Side-chain requirements for a nanobody against a Yersinia DUF3223 protein

The surface of the DUF3223 domain-containing protein from Yersinia enterocolitica mixes hydrocarbon, amide and charged side chains. A binder must cover the nonpolar groups without depriving their polar neighbours of hydrogen bonds, and its loops must fit closely enough to do both at once. Here the binder is a 118-residue nanobody. All structures and binding effects are model predictions, and experiments might show otherwise.

Target sequence: MTYIVNGEIFRTKKEVTDKCKSIKNKTKEGDFVEAEDHDFLINLFQLHDGWEDKSKAGVKHITTGKSDHGTTCFYLVPISGEKQIDISYPYIITNFLKKNASSEVQ

Starting nanobody: QVQLQESGGGLVQAGGSLRLSCAASGTTSSIKFMGWYRQAPGKERELVAGIARNGRTAYADSVKSRFTISRDNAKNTVYLQMNSLKPEDTAVYYCAAILRYQYGLDYWGQGTQVTVSS

Residues are numbered sequentially along each chain, not by an antibody scheme. Every change is in the nanobody, and each variant is compared with its parent, the best design up to that point. The first parent has no reliably modelled position on the target.

(1) Changing Lys32 to Arg in CDR1, with Ile98 to Glu and Leu105 to Pro in CDR3, weakens predicted binding. Neither parent nor variant docks convincingly, so contacts cannot explain the difference. The parent is kept.

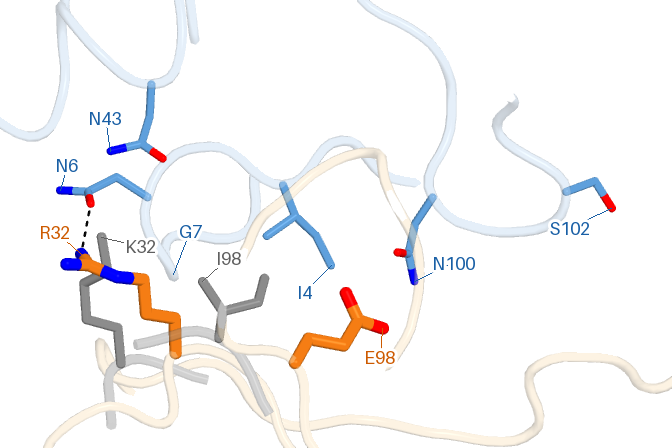
Lys32 to Arg and Ile98 to Glu near target Asn6, Gly7 and Asn43, with old side chains gray, new ones orange and target residues blue. The close-ups each come from a single predicted structure, whose polar contacts are dashed; some don't hold up in repeat predictions, and the text doesn't count them.

(2) With Ala52 to Leu in CDR2 and Leu105 to Met in CDR3, predicted affinity decreases. The first change adds bulk and the second flexibility, but the binding geometry remains too uncertain to implicate either. Both are dropped.

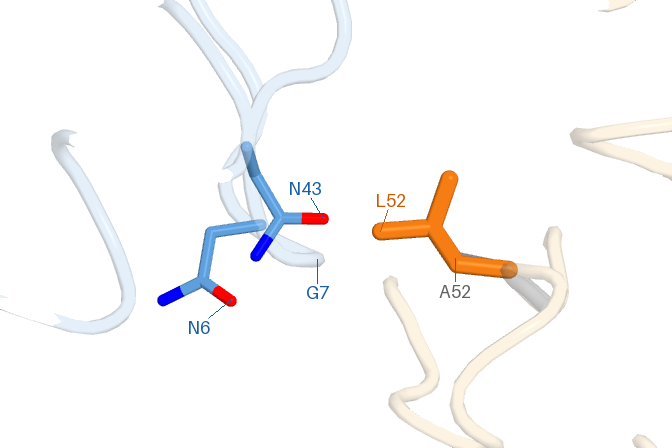
Ala52 to Leu, with target Asn6, Gly7 and Asn43.

(3) Tyr103 to Asn and Gly104 to His, both in CDR3, leave computed binding about the same. The loop loses one ring and gains another, still without a dependable placement, and the parent stays.

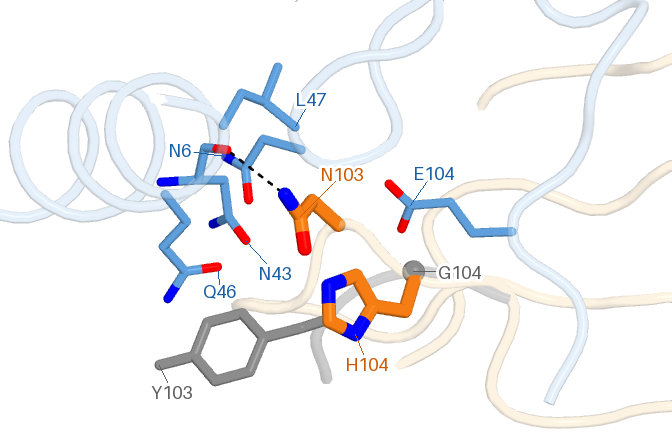
Tyr103 to Asn and Gly104 to His, with target Asn43, Gln46 and Leu47.

(4) Gln102 to Ser and Asp106 to Gly in CDR3 give stronger predicted binding. A credible complex now appears, in which the binder's Ser102 grazes target Asn6 and Asn43, while Gly106 has no lasting contact. Removing a charge and freeing the backbone may help the loop settle, though the two changes cannot be separated. This variant becomes the parent.

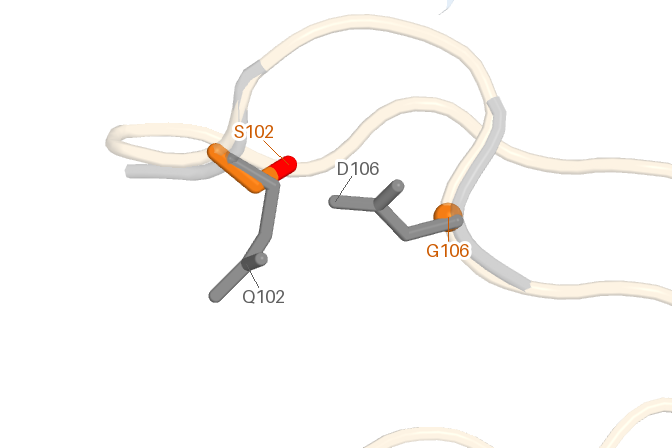
Gln102 to Ser and Asp106 to Gly in the nanobody.

(5) When Ser102 to Phe, Gly104 to Ala and Leu105 to Phe are combined in CDR3, computed binding goes down. In the parent, the binder's Ser102 lies near target Asn6 and Asn43, its Gly104 backbone hydrogen-bonds to that Asn43, and its Leu105 rests on the target's own Ser102. The variant has no clear docking position, perhaps because two added rings crowd this polar patch. It is set aside.

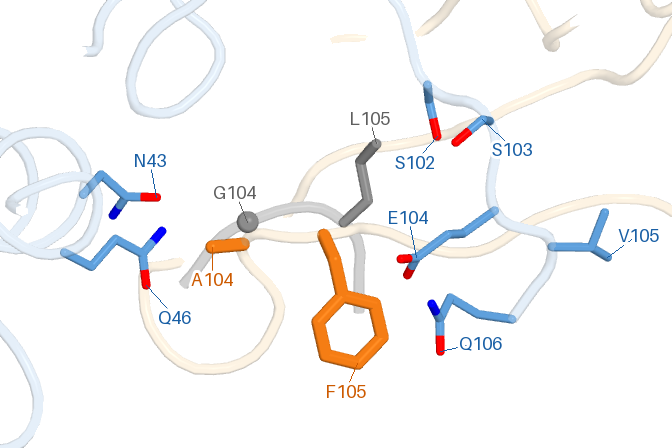
Gly104 to Ala and Leu105 to Phe, with target Asn43, Gln46 and Ser102.

(6) The variant with Ile51 to Leu in CDR2 and Ser102 to Gln in CDR3 is expected to be a weaker binder. The nanobody shifts: position 51 loses its light touch on target Ile9, and position 102 moves from target Asn6 and Asn43 to skim Gln46. The binder's Arg100 gains a salt bridge to target Asp39, but its Tyr103 leaves target Ile42. The new ion pair apparently does not repay what is lost, and the parent is retained.

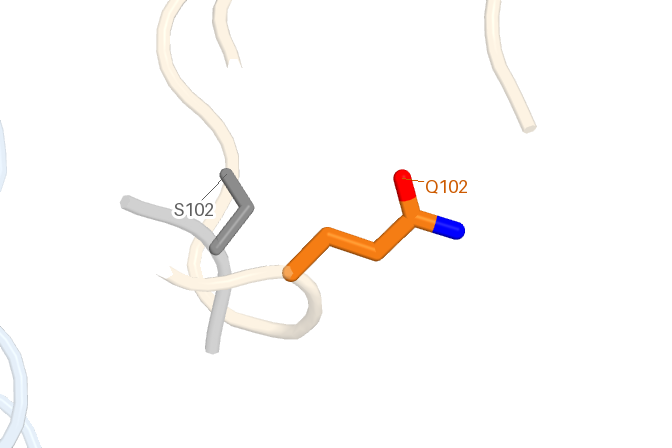
Ser102 to Gln in the nanobody.

(7) Ser30 to Gly in CDR1, together with Ile98 to Glu and Ser102 to Gln in CDR3, sharply decreases predicted affinity. No reliable complex remains. In the parent, Ser30 makes no persistent contact and Ser102 only slight ones, whereas Ile98 lies against target Gly7. A carboxylate would be a poor substitute in that nonpolar contact, although its effect is not isolated. None of the changes is kept.

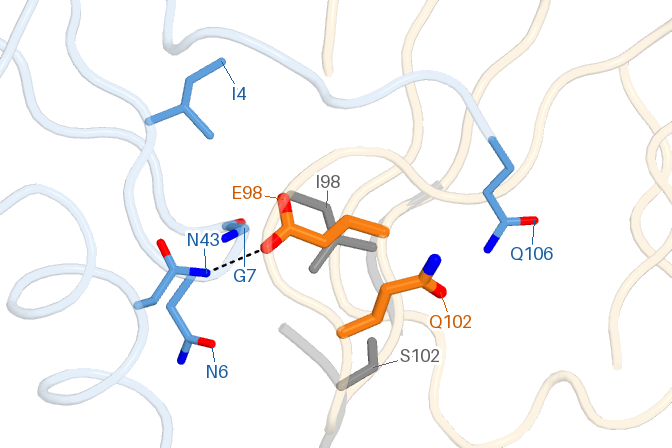
Ile98 to Glu and Ser102 to Gln, with target Asn6, Gly7 and Asn43.

(8) After Arg56 to Leu in CDR2 and Tyr101 to Lys in CDR3, predicted binding is weaker. The parent's Arg56 hydrogen-bonds to the backbone of target Ile9, packs against target Ile9 and Arg11, and forms a salt bridge with target Glu15 despite the like charge of Arg11 nearby. Leucine can make neither polar bond, which may explain why the docking becomes uncertain, though Tyr101 also gives up its contact with target Asp39. The parent stands.

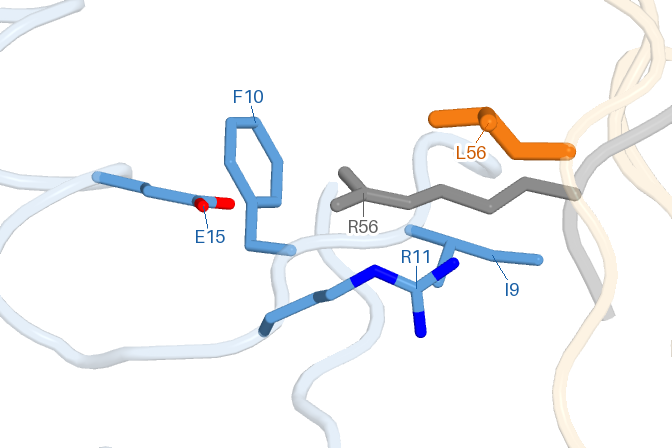
Arg56 to Leu, with target Ile9, Arg11 and Glu15.

(9) Pairing Gly50 to Ile in CDR2 with Gly104 to Glu in CDR3 makes computed binding go down steeply. The parent's Gly50 just reaches target Ile9, and its Gly104 backbone bonds to target Asn43. Side chains at these positions could obstruct either approach, and the variant finds no trustworthy placement. It is discarded.

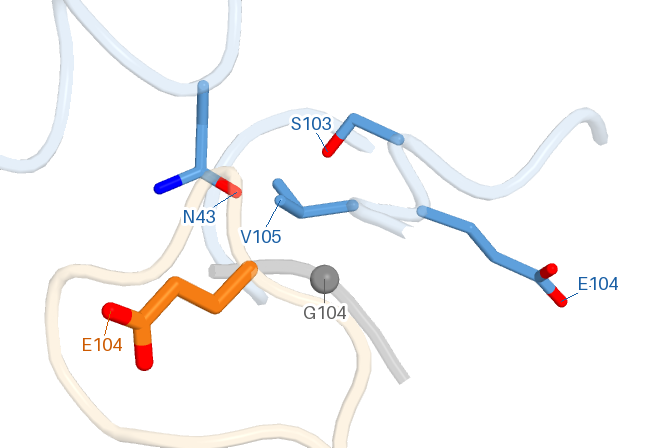
Gly104 to Glu, with target Asn43, Ser103 and Glu104.

(10) Tyr103 to Glu and Gly104 to Gln in CDR3 yield a variant expected to be a much weaker binder. Without a defined complex, neither the packing of Tyr103 on target Ile42 nor the backbone bond from position 104 to target Asn43 can be traced. Exchanging an aromatic ring for a charge beside a hydrophobic residue is a plausible cause. The parent is unchanged.

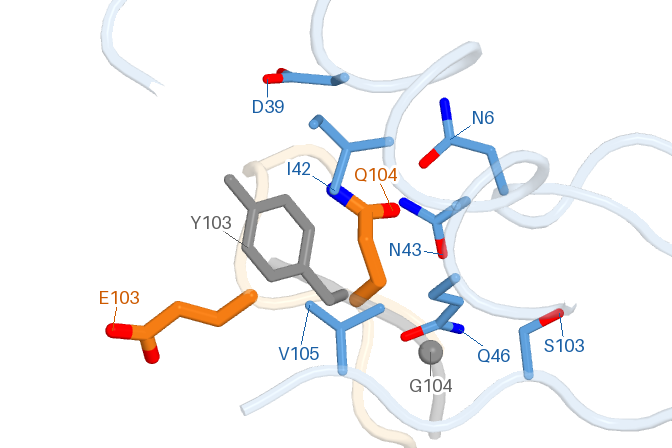
Tyr103 to Glu and Gly104 to Gln, with target Asp39, Ile42 and Asn43.

(11) With Lys32 to Leu in CDR1 and Tyr101 to Gly in CDR3, predicted affinity increases. Leu32 still packs against target Asn6 but lacks the lysine's hydrogen bonds to that residue and its backbone. Gly101 only brushes target Asp39, where the tyrosine had rested, and the binder's Tyr103 gains contact with target Gln46. The lost interactions therefore seem dispensable, and the smaller residue may let CDR3 seat better. Both changes are carried forward.

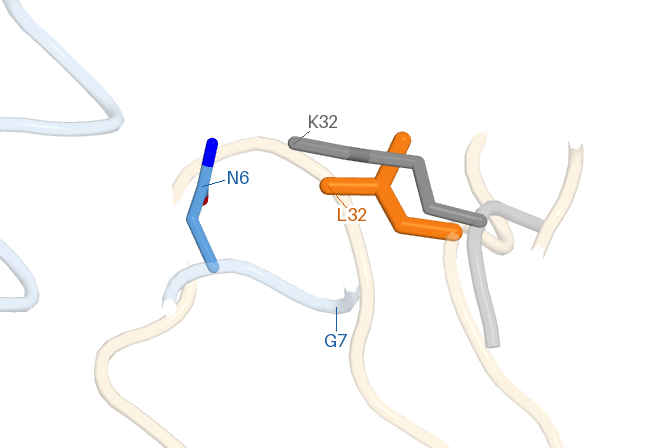
Lys32 to Leu, with target Asn6 and Gly7.

(12) Gly50 to Val and Ala58 to Trp, on either side of the CDR2 hairpin, leave predicted binding far weaker. In the parent, Ala58 fits against target Thr2 and Ile9, and Gly50 skims the same Ile9. The larger side chains probably hold the binder off this strand, since the variant no longer docks convincingly. Neither is adopted.

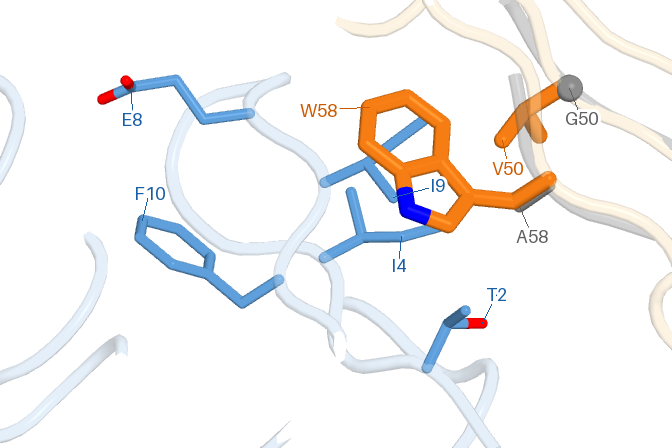
Ala58 to Trp and Gly50 to Val, with target Thr2, Ile4 and Ile9.

(13) For Leu99 to Val, Gly104 to Asn and Leu105 to Pro, all in CDR3, computed binding goes up. None of the new residues holds a steady contact: position 99 had none before, 104 loses its backbone bond to target Asn43, and 105 leaves target Ser102. As the nanobody shifts, its Ile98 parts from target Gly7, and its Tyr103 trades target Ile42 and Gln46 for Leu47. The contacts alone do not account for the gain, which may reflect a more favorable loop shape. This is the new parent.

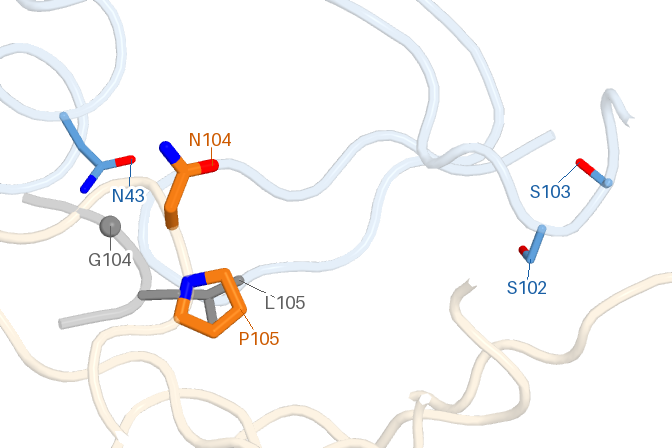
Gly104 to Asn and Leu105 to Pro, with target Asn43, Ser102 and Ser103.

(14) On changing Phe33 to Val in CDR1 and Gly50 to Asn in CDR2, predicted affinity decreases greatly. The parent's Phe33 spans target Ile4, Gly7 and Ile9, an area valine is probably too small to cover, while asparagine adds polar bulk where Gly50 barely met target Ile9. Either could explain the loss of a defined complex. The parent is kept.

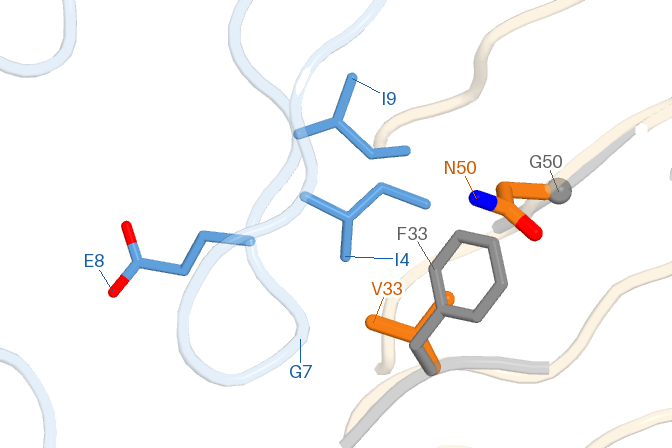
Phe33 to Val and Gly50 to Asn, with target Ile4, Gly7 and Ile9.

(15) Ala52 to Ser in CDR2 and Ser102 to Gln in CDR3 produce a variant expected to be a stronger binder. Ser52 packs on target Ile9 as alanine did, and Gln102 keeps the backbone hydrogen bond to target Asn43 that serine makes in this parent. These unchanged contacts leave the gain unexplained. Gln102 also appears in the unfavorable variants 6 and 7, so its effect cannot be judged apart from the accompanying changes. The variant becomes the parent.

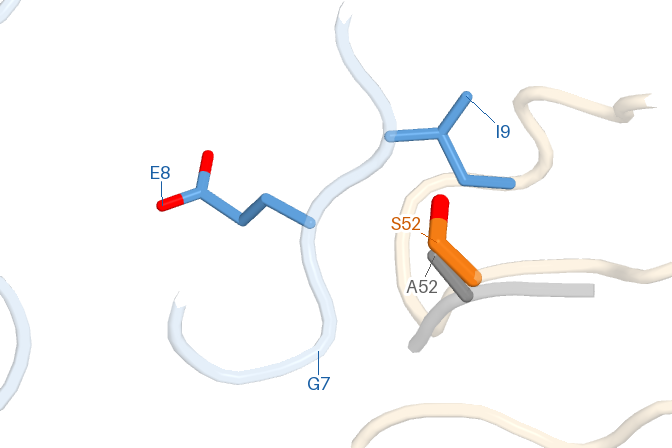
Ala52 to Ser, with target Gly7, Glu8 and Ile9.

(16) Ser52 to Lys and Ala58 to Pro in CDR2 make predicted binding much weaker. Both parent residues lie against target Ile9, and Ala58 also meets target Thr2. A long charged side chain may not fit here, and proline may distort the binder's strand. The docking becomes unreliable, and both changes are rejected.

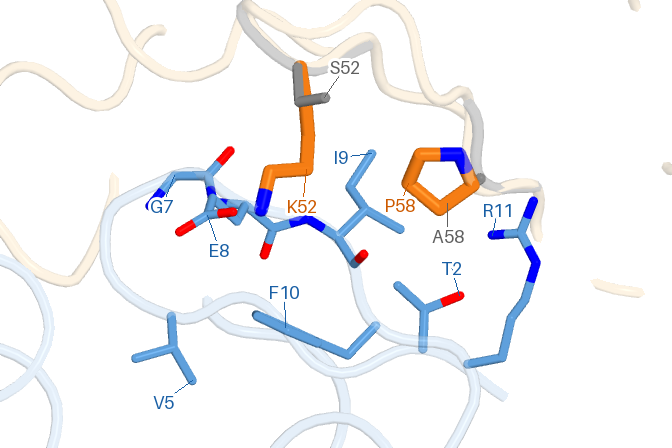
Ser52 to Lys and Ala58 to Pro, with target Thr2, Ile9 and Arg11.

The best design is variant 15, which accumulates the changes of variants 4, 11, 13 and 15, the last returning position 102 to glutamine. Its predicted binding is far stronger than that of the starting nanobody, and its interface is modelled with confidence.

Final nanobody: QVQLQESGGGLVQAGGSLRLSCAASGTTSSILFMGWYRQAPGKERELVAGISRNGRTAYADSVKSRFTISRDNAKNTVYLQMNSLKPEDTAVYYCAAIVRGQYNPGYWGQGTQVTVSS

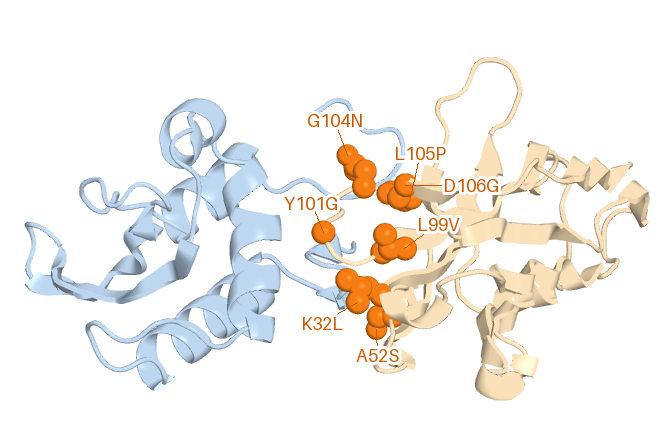
The final complex, with the target pale blue, the binder pale orange and side chains that differ from the start as orange spheres.

The predictions favor a close fit around target Ile9. On the binder, this means a broad aromatic residue, Phe33, across target Ile4, Gly7 and Ile9, and small residues at 50, 52 and 58. Arg56 supplies length and positive charge to reach target Glu15 and the Ile9 backbone, Thr57 adds a backbone hydrogen bond to target Arg11, and Leu32 packs on target Asn6.

On the target's helix, the favored binder pairs Arg100 with Asp39, bonds to Asn43 through the backbone at 102, and lays the Tyr103 ring against Asn43 and Leu47. The binder's Gly101, Asn104, Pro105 and Gly106 may serve mainly to shape CDR3. The predictions argue against larger side chains at 50, 52 and 58, acidic residues at 98, 103 and 104, and the loss of Phe33 or Arg56. Because every variant combines changes, these preferences are inferences rather than isolated effects.